# Substitutions in a minibinder for a PD(D/E)XK endonuclease domain

The target is a PD(D/E)XK endonuclease domain-containing protein, possibly a single domain of it. The site combines a helical surface with a strand and its neighbouring loop, and mixes hydrophobic and charged side chains.

Target sequence: MSYDPAIVGRYGKLVELWATDRYPLTLDYPVVDGLKFDASDEDGRPWDVKGSMVNGVRPTFKFWEDQHETLADADGGYALVWYRAEGREITVVSSRTVHARDLEITNWTNPGETHYRSHSQEAQISAERIRT

Starting minibinder, 94 residues: DEPIEIDGDSPEFLARLAAGELTVELAIRSEDGRDAILFLPATDGTEHVRPVTIPPFLEELAEVSPAAAARVRAAIRAGRPVRLRGLRFRRRPR

This is the structural model for those sequences.
């Protein structure tokens, strides 16, 4: 299934708004070690909000090694949200939080040579394997 | 009594909301109070998330039920989230 990039960006924003309403996170876009994240927890630790569209064949979450290491060092984490896309809206199916230190990622790879984040390794993890 | 899933762009949604047949929550998401998110819980544990701009949303709601629209305005002035089934108020999560 193919989606307009602008609509996909809108789904990401809705996920951020949902997650920061349901978890004790503030959507204040903190900068830590030169990296921008989505939210801060009640202790001021950085958190990133990630959505996975379950409309597809194999939903995944994408991670960047520099962000992951920074979150782990700061004892922050991820708010992970599984959602269905429905036109201009989303339906949240499931969610969880996980501290970066508790999420082991071992399949780091180089992104494509033209990717805007080519200086950092990436990993994609099956959303179904993360769900509890 | 229980949230249901409906087409979010349909006049049916507004009519059922005004009639009190849906449980929804409205959370204000901007500093100027113009943008909000409707949360529409379903019985299967999923939750619809619909962005709204408050002035046009209230105009549309008032066409179906001025009383429901007045309840939303009162809750907004009081700084509280609103539930539109049986006039319940939702406190913002801490």
């Amino acid at each position: 299934m193919s989606y307009d990039p602008a609509i996909v960006g809108r789904y990401g924003k809705l996920v951020e708004l949902w997650a920061t309403d349901r978890y004790p996170l503030t959507l204040d876009y903190p900068v830590v070690d030169g990296l921008k994240f989505d939210a801060s927890d009640e202790d001021g630790r950085p958190w990133d909000v990630k959505g996975s569209m379950v409309n597809g064949v194999r939903p995944t979450f994408k991670f960047w090694e520099d962000q992951h290491e920074t979150l782990a060092d700061a004892d922050g984490g991820y708010a992970l949200v599984w959602y269905r896309a429905e036109g201009r809206e989303i339906t949240v199916v499931s969610s969880r939080t996980v501290h970066a230190r508790d999420l082991e990622i071992t399949n780091w790879t180089n992104p494509g040579e033209t990717h805007y984040r080519s200086h950092s390794q990436e990993a994609q993890i099956s959303a179904e394997r993360i769900r509890t | 009594d229980e949230p249901i899933e409906i087409d979010g762009d349909s006049p049916e949604f507004l009519a059922r909301l005004a009639a009190g047949e849906l449980t929804v929550e409205l959370a204000i998401r901007s500093e100027d109070g113009r943008d909000a998110i409707l949360f529409l819980p379903a019985t299967d544990g999923t939750e619809h998330v619909r962005p709204v701009t408050i002035p046009p949303f209230l105009e549309e709601l008032a066409e179906v039920s001025p009383a429901a629209a007045a309840r939303v305005r009162a809750a907004i002035r009081a700084g509280r989230p609103v539930r539109l089934r049986g006039l319940r108020f939702r406190r913002r999560p801490r």

All structures and binding outcomes here are computed, and none is measured. A script picks each candidate's substitutions and applies them to the incumbent, the best design so far.

## The binder's sheet and the target's helix and strand

Bottom line on Ile4Tyr + Ile37Met + Phe39Leu: improved predicted binding. The starting design cannot be placed reliably on the target, whereas this candidate can. Met37, on the binder's third strand, lies against target Leu14, Leu17, Trp18 and Asp21, a largely hydrophobic patch suited to a nonpolar side chain. Binder Leu39 grazes target Trp18 and Asp21, and binder Tyr4 has no lasting contact. The credit cannot be divided, and all three pass into the new incumbent.

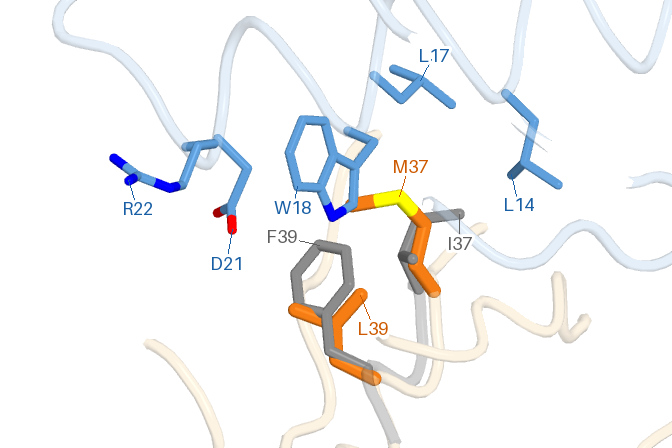
Ile37Met + Phe39Leu near target Leu14, Leu17, Trp18 and Asp21, with old side chains gray, new ones orange and target residues blue. Here and below, any dashes link polar atoms that lie close in one sampled model; the text goes by what most predictions agree on, which may be fewer bonds.

Carrying Ile6Trp + His48Tyr, the binder is predicted to bind less well than the incumbent. Binder His48, on the fourth strand, hydrogen-bonds to target Glu89 and Thr91, while binder Ile6 has no stable partner. The candidate has no dependable placement. Tyrosine may fit the histidine's polar niche poorly, but the tryptophan could also be responsible.

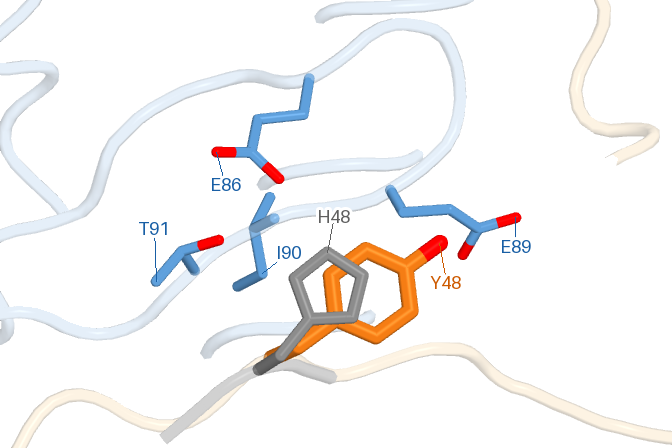
His48Tyr beside target Glu89, Ile90 and Thr91.

The Arg29Tyr + Thr46Gln + Arg50Ile change seems, in the model, to hurt badly. In the incumbent, Arg29 forms a salt bridge with target Asp21, hydrogen-bonds to target Thr20 and touches target Leu17. Binder Thr46 rests on target Thr91, and binder Arg50 pairs with target Glu89. Removing two positive charges that face acids may explain why no convincing complex emerges.

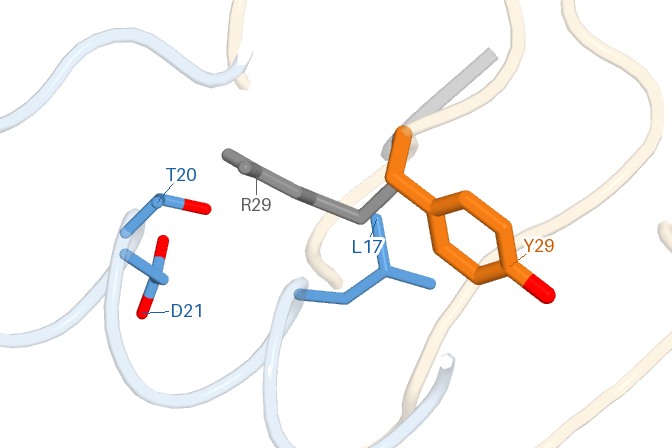
Arg29Tyr, overlaid on the incumbent's pose, with target Leu17, Thr20 and Asp21.

If the binder undergoes Glu2Lys + Val49Ile, its complex is expected to form less readily. Binder Val49 sits among target Leu14, Trp18 and Ile90 and shares a backbone hydrogen bond with the last, while binder Glu2, in a loop, has no regular contact. Isoleucine's extra carbon might crowd this strand pairing, but the candidate's placement is uncertain and the charge reversal is not tested separately.

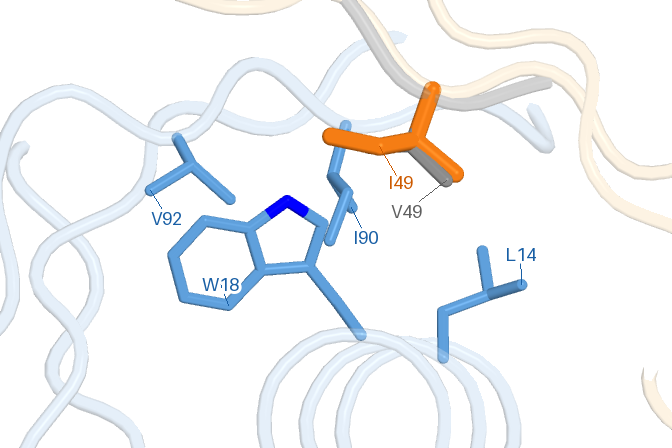
Val49Ile among target Leu14, Trp18, Ile90 and Val92.

In silico, the Arg50Leu variant's affinity declines relative to the incumbent. The binder's arginine both leans on target Glu89 and forms a salt bridge with it, and with leucine the model finds no settled binding mode. A shorter, wholly nonpolar side chain probably makes a poor neighbour for this carboxylate.

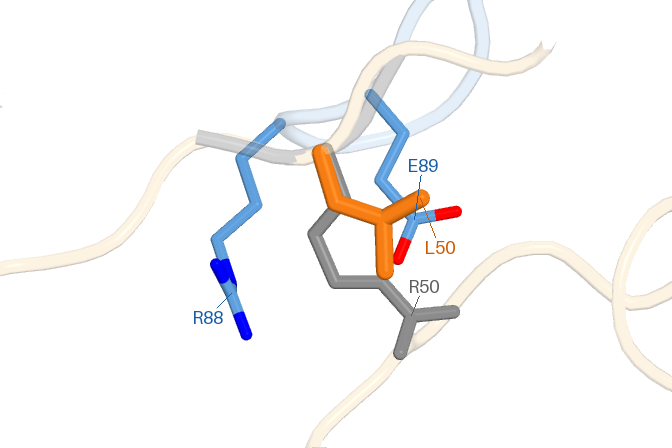
Arg50Leu beside target Arg88 and Glu89.

Bottom line on Asp1Tyr + Pro51Trp: poorer predicted binding. Binder Pro51, on the fourth strand, rests against target Leu14, while the binder's terminal Asp1 holds no contact. Tryptophan may be too bulky for the proline's space, though the candidate yields no trustworthy pose to confirm it.

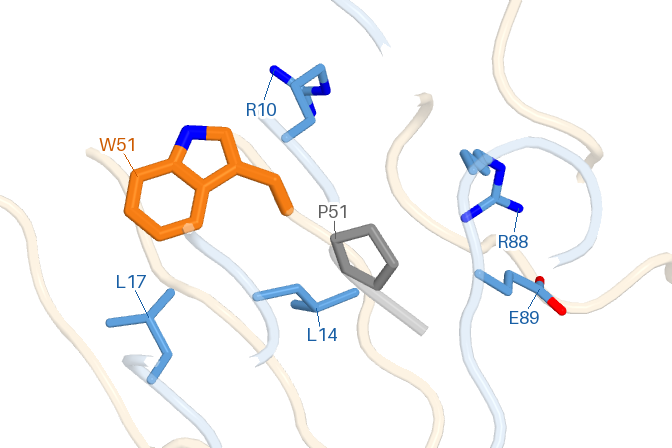
Pro51Trp, overlaid on the incumbent's pose, with target Arg10, Leu14, Arg88 and Glu89.

## Around target Asp21 and Glu89

Carrying Leu26Arg, the binder is greatly improved in predicted binding. Leu26, on its second strand, has no persistent contact, whereas arginine reaches target Asp21 and forms a salt bridge. The pose shifts: binder Ile28 now touches that aspartate, binder Met37 leaves it, and binder Arg29 comes off target Leu17. The added charge pair is a likely source of the gain, perhaps helped by the repositioning. This candidate becomes the incumbent.

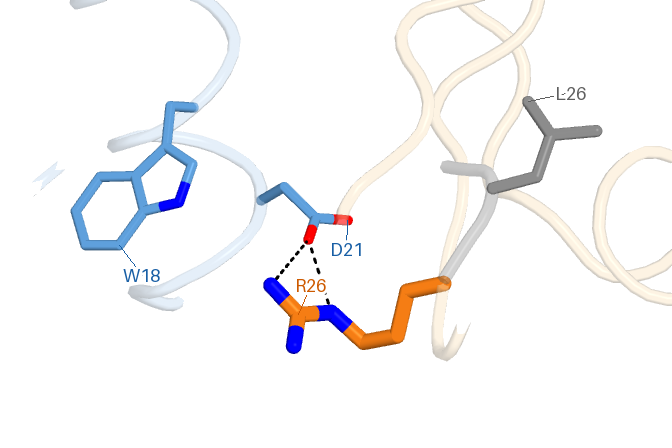
Leu26Arg with target Trp18 and Asp21, the old binder overlaid on the new pose.

The Arg50Tyr change seems to do little to modelled binding, and is not kept. The salt bridge to target Glu89 goes, but tyrosine lies against target Arg88 and Glu89 and hydrogen-bonds to the former. Set beside Arg50Leu, this suggests that the position can do without a charge if it still offers reach and a polar group.

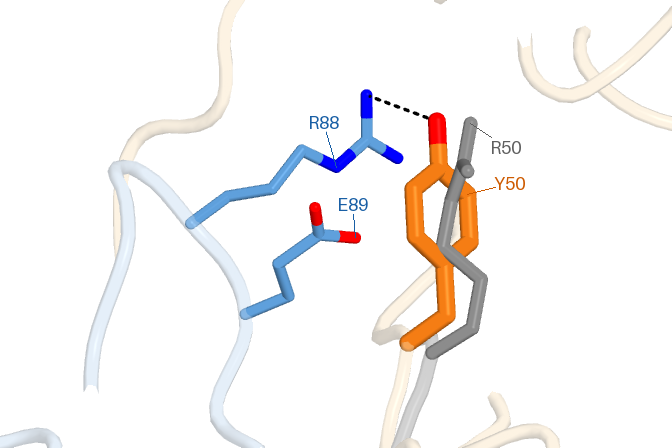
Arg50Tyr beside target Arg88 and Glu89.

With Ile28Met + Arg50Leu, the complex is expected to form far less readily. Binder Ile28 contacts target Leu17 and Asp21 in the incumbent, and binder Arg50 still pairs with target Glu89. The candidate cannot be docked with confidence. Arg50Leu is already unfavorable alone on an earlier incumbent, so the methionine's share is unknown.

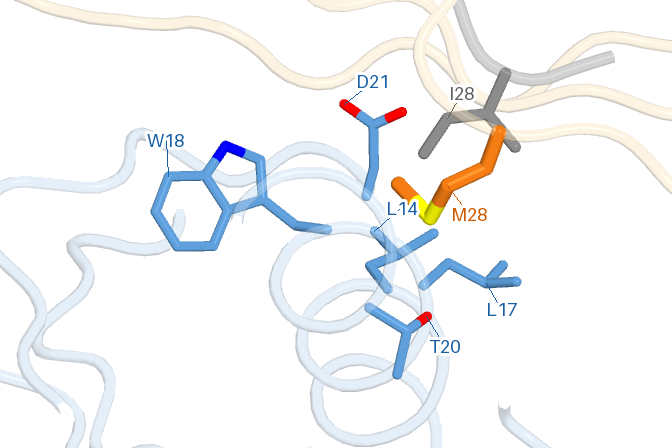
Ile28Met, overlaid on the incumbent's pose, with target Leu17, Thr20 and Asp21.

## The hydrophobic patch and its borders

In silico, the affinity of Glu5Asp + Asp7Glu + Met37Gln falls below the incumbent's. Binder Gln37 keeps methionine's contacts with target Leu14 and Leu17 but loses target Trp18, and a polar amide is plausibly costly on this oily surface. Faint contacts also disappear, from binder position 5 to target Arg10 and Arg88 and from binder position 7 to target Arg88.

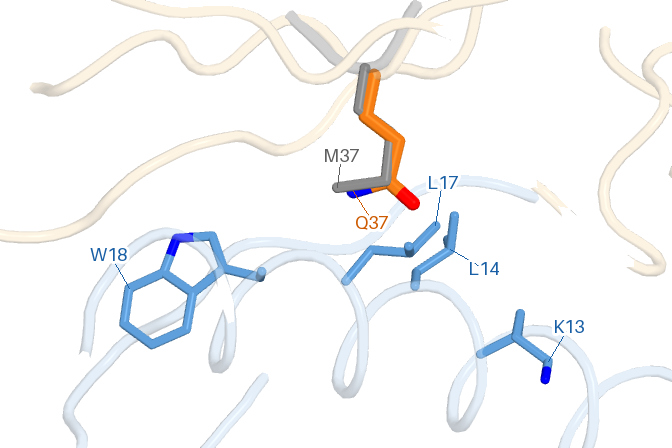
Met37Gln facing target Lys13, Leu14, Leu17 and Trp18.

Bottom line on Leu39Phe + Val49Phe + Arg83Leu: weaker computed binding. Binder Phe39 presses on target Trp18 and Asp21, which leucine only brushes. Binder Phe49 keeps valine's contacts and adds target Leu14 and Leu17, while binder loop position 83 stays unengaged. The contacts do not explain the decline, but they show that more contact need not mean a better design.

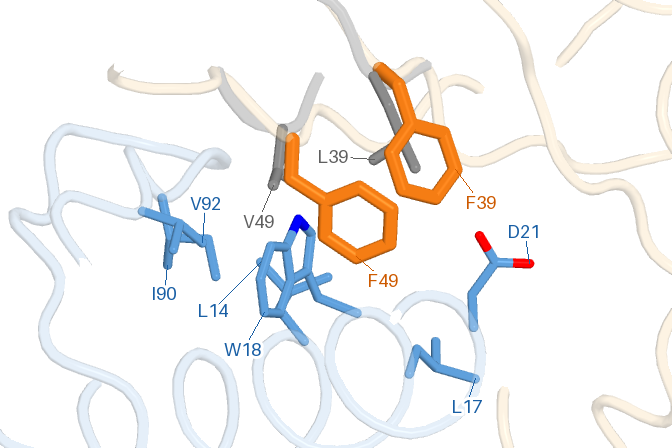
Val49Phe + Leu39Phe with target Leu14, Leu17, Trp18, Asp21 and Ile90.

Carrying Glu5Gly + Pro51Asn + Arg83Gln, the binder is impaired in predicted binding. Its Asn51 trades proline's light touch on target Arg88 and Glu89 for a backbone hydrogen bond to the latter, and its Gly5 and Gln83 only skim the target. The pose moves, parting binder Tyr4 from target Arg10 and breaking the salt bridge between binder Arg50 and target Glu89. Those losses may outweigh the new bond.

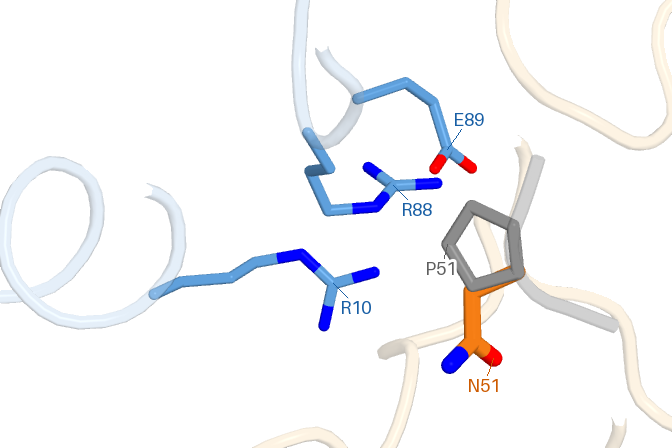
Pro51Asn near target Arg10, Arg88 and Glu89.

The Met37Phe + His48Tyr + Arg50Ala change seems to hurt modelled binding severely. It disturbs three working binder residues: Met37 on target Leu14, Leu17 and Trp18, His48 hydrogen-bonded to target Thr91, and Arg50 paired with target Glu89. No credible pose remains, and no single substitution can be blamed.

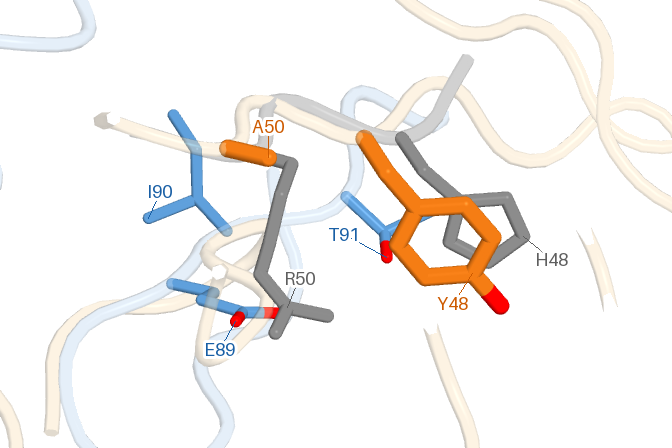
His48Tyr + Arg50Ala, overlaid on the incumbent's pose, with target Glu89, Ile90 and Thr91.

## Target Trp18, its helix and the binder's loops

If the binder undergoes Glu47Asp, its complex is predicted to form much less readily. At this fourth-strand position, both residues hydrogen-bond to target Trp18 and pair backbone to backbone with target Val92, so the contacts leave the drop unexplained. Aspartate, one carbon shorter, may make the same bonds only under strain.

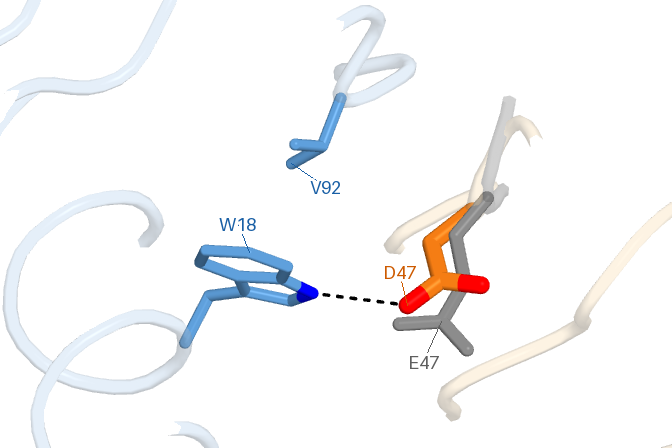
Glu47Asp with target Trp18 and Val92.

In silico, the affinity of Glu47Gln + Arg80Gly is on par with that of the incumbent, which stays. Binder Gln47 keeps both of glutamate's bonds, suggesting that length matters more here than charge. Binder loop position 80 loses its hydrogen bonds to target Thr20, while binder Asp44 gains a salt bridge with target Arg84, so opposing effects may cancel.

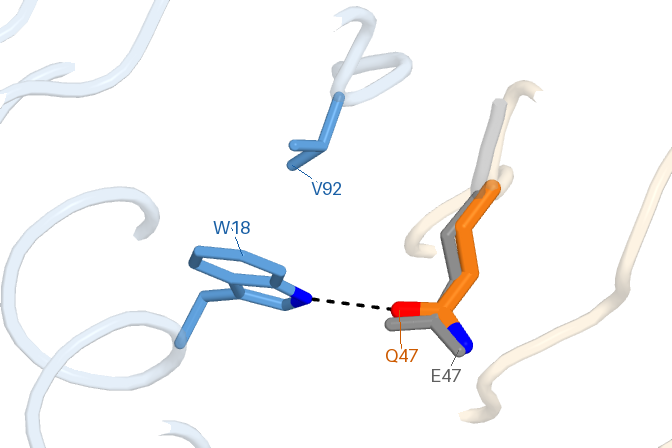
Glu47Gln with target Trp18 and Val92.

Bottom line on Arg85Pro: predicted binding essentially unaffected. Neither residue at this binder loop position keeps contact with the target, which is consistent with that indifference. The incumbent stands.

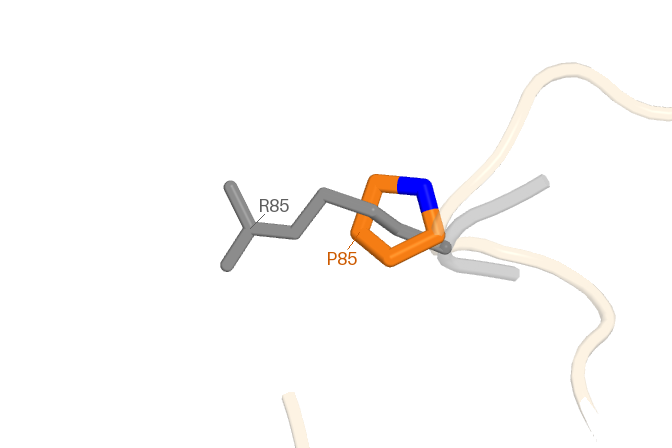
Arg85Pro, with no target residue near enough to draw.

Carrying Glu25Arg + Met37Ile, the binder is improved in predicted binding and becomes the incumbent. Glu25, on its second strand, has no stable partner, whereas Arg25 forms another salt bridge with target Asp21. Binder Ile37, a return to the starting residue, keeps target Leu14 but gives up target Leu17 and Trp18. Binder Arg26 and Leu39 settle against target Asp21 as binder Ile28 leaves it, and binder Tyr4 gains target Ala6. Replacing a negative charge with a positive one near the aspartate is a plausible cause, although neither substitution is tested alone.

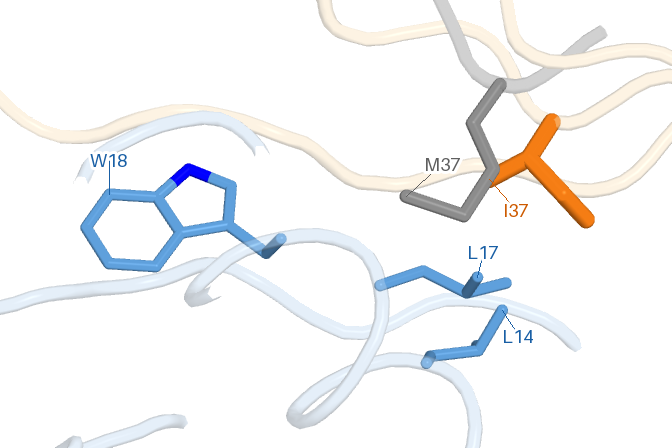
Met37Ile facing target Leu14, Leu17 and Trp18.

## The whole interface

The best design overall is the start plus Ile4Tyr + Glu25Arg + Leu26Arg + Phe39Leu. Its predicted binding is far better than the start's, and its interface is modelled with confidence.

Final sequence: DEPYEIDGDSPEFLARLAAGELTVRRAIRSEDGRDAILLLPATDGTEHVRPVTIPPFLEELAEVSPAAAARVRAAIRAGRPVRLRGLRFRRRPR

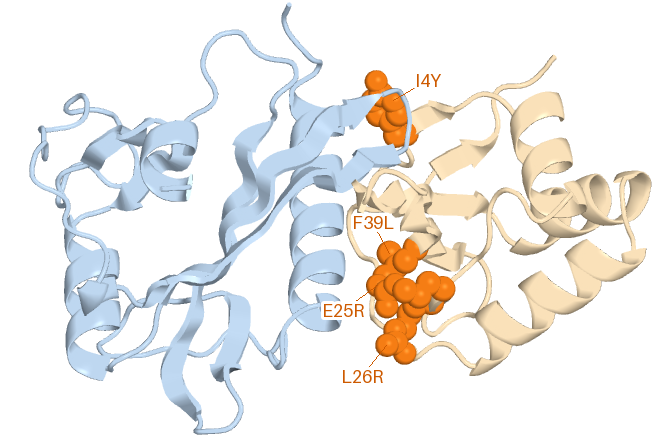
The final complex, with the target pale blue, the binder pale orange and side chains that differ from the start as orange spheres.

The predictions favor positive charge facing target Asp21, most clearly arginine at binder position 26 and probably also at 25. They also favor a fourth strand whose backbone pairs with target Ile90 and Val92. Along that binder strand, the preferred residues are glutamate or the equally long glutamine at 47, histidine at 48, compact valine at 49, arginine or tyrosine at 50, and proline at 51. The evidence for 48, 49 and 51 comes only from combined substitutions.

Over target Leu14, Leu17 and Trp18, the favored designs place medium-sized nonpolar side chains at binder positions 28, 37 and 39. Binder Tyr4, Leu87 and Phe89 cover the area around target Arg10, and binder Asp9 pairs with target Arg88, though none is tested in isolation. The predictions argue against shortening binder position 47 or making 50 purely aliphatic and, less firmly, against putting a polar amide or larger aromatic rings on the hydrophobic patch.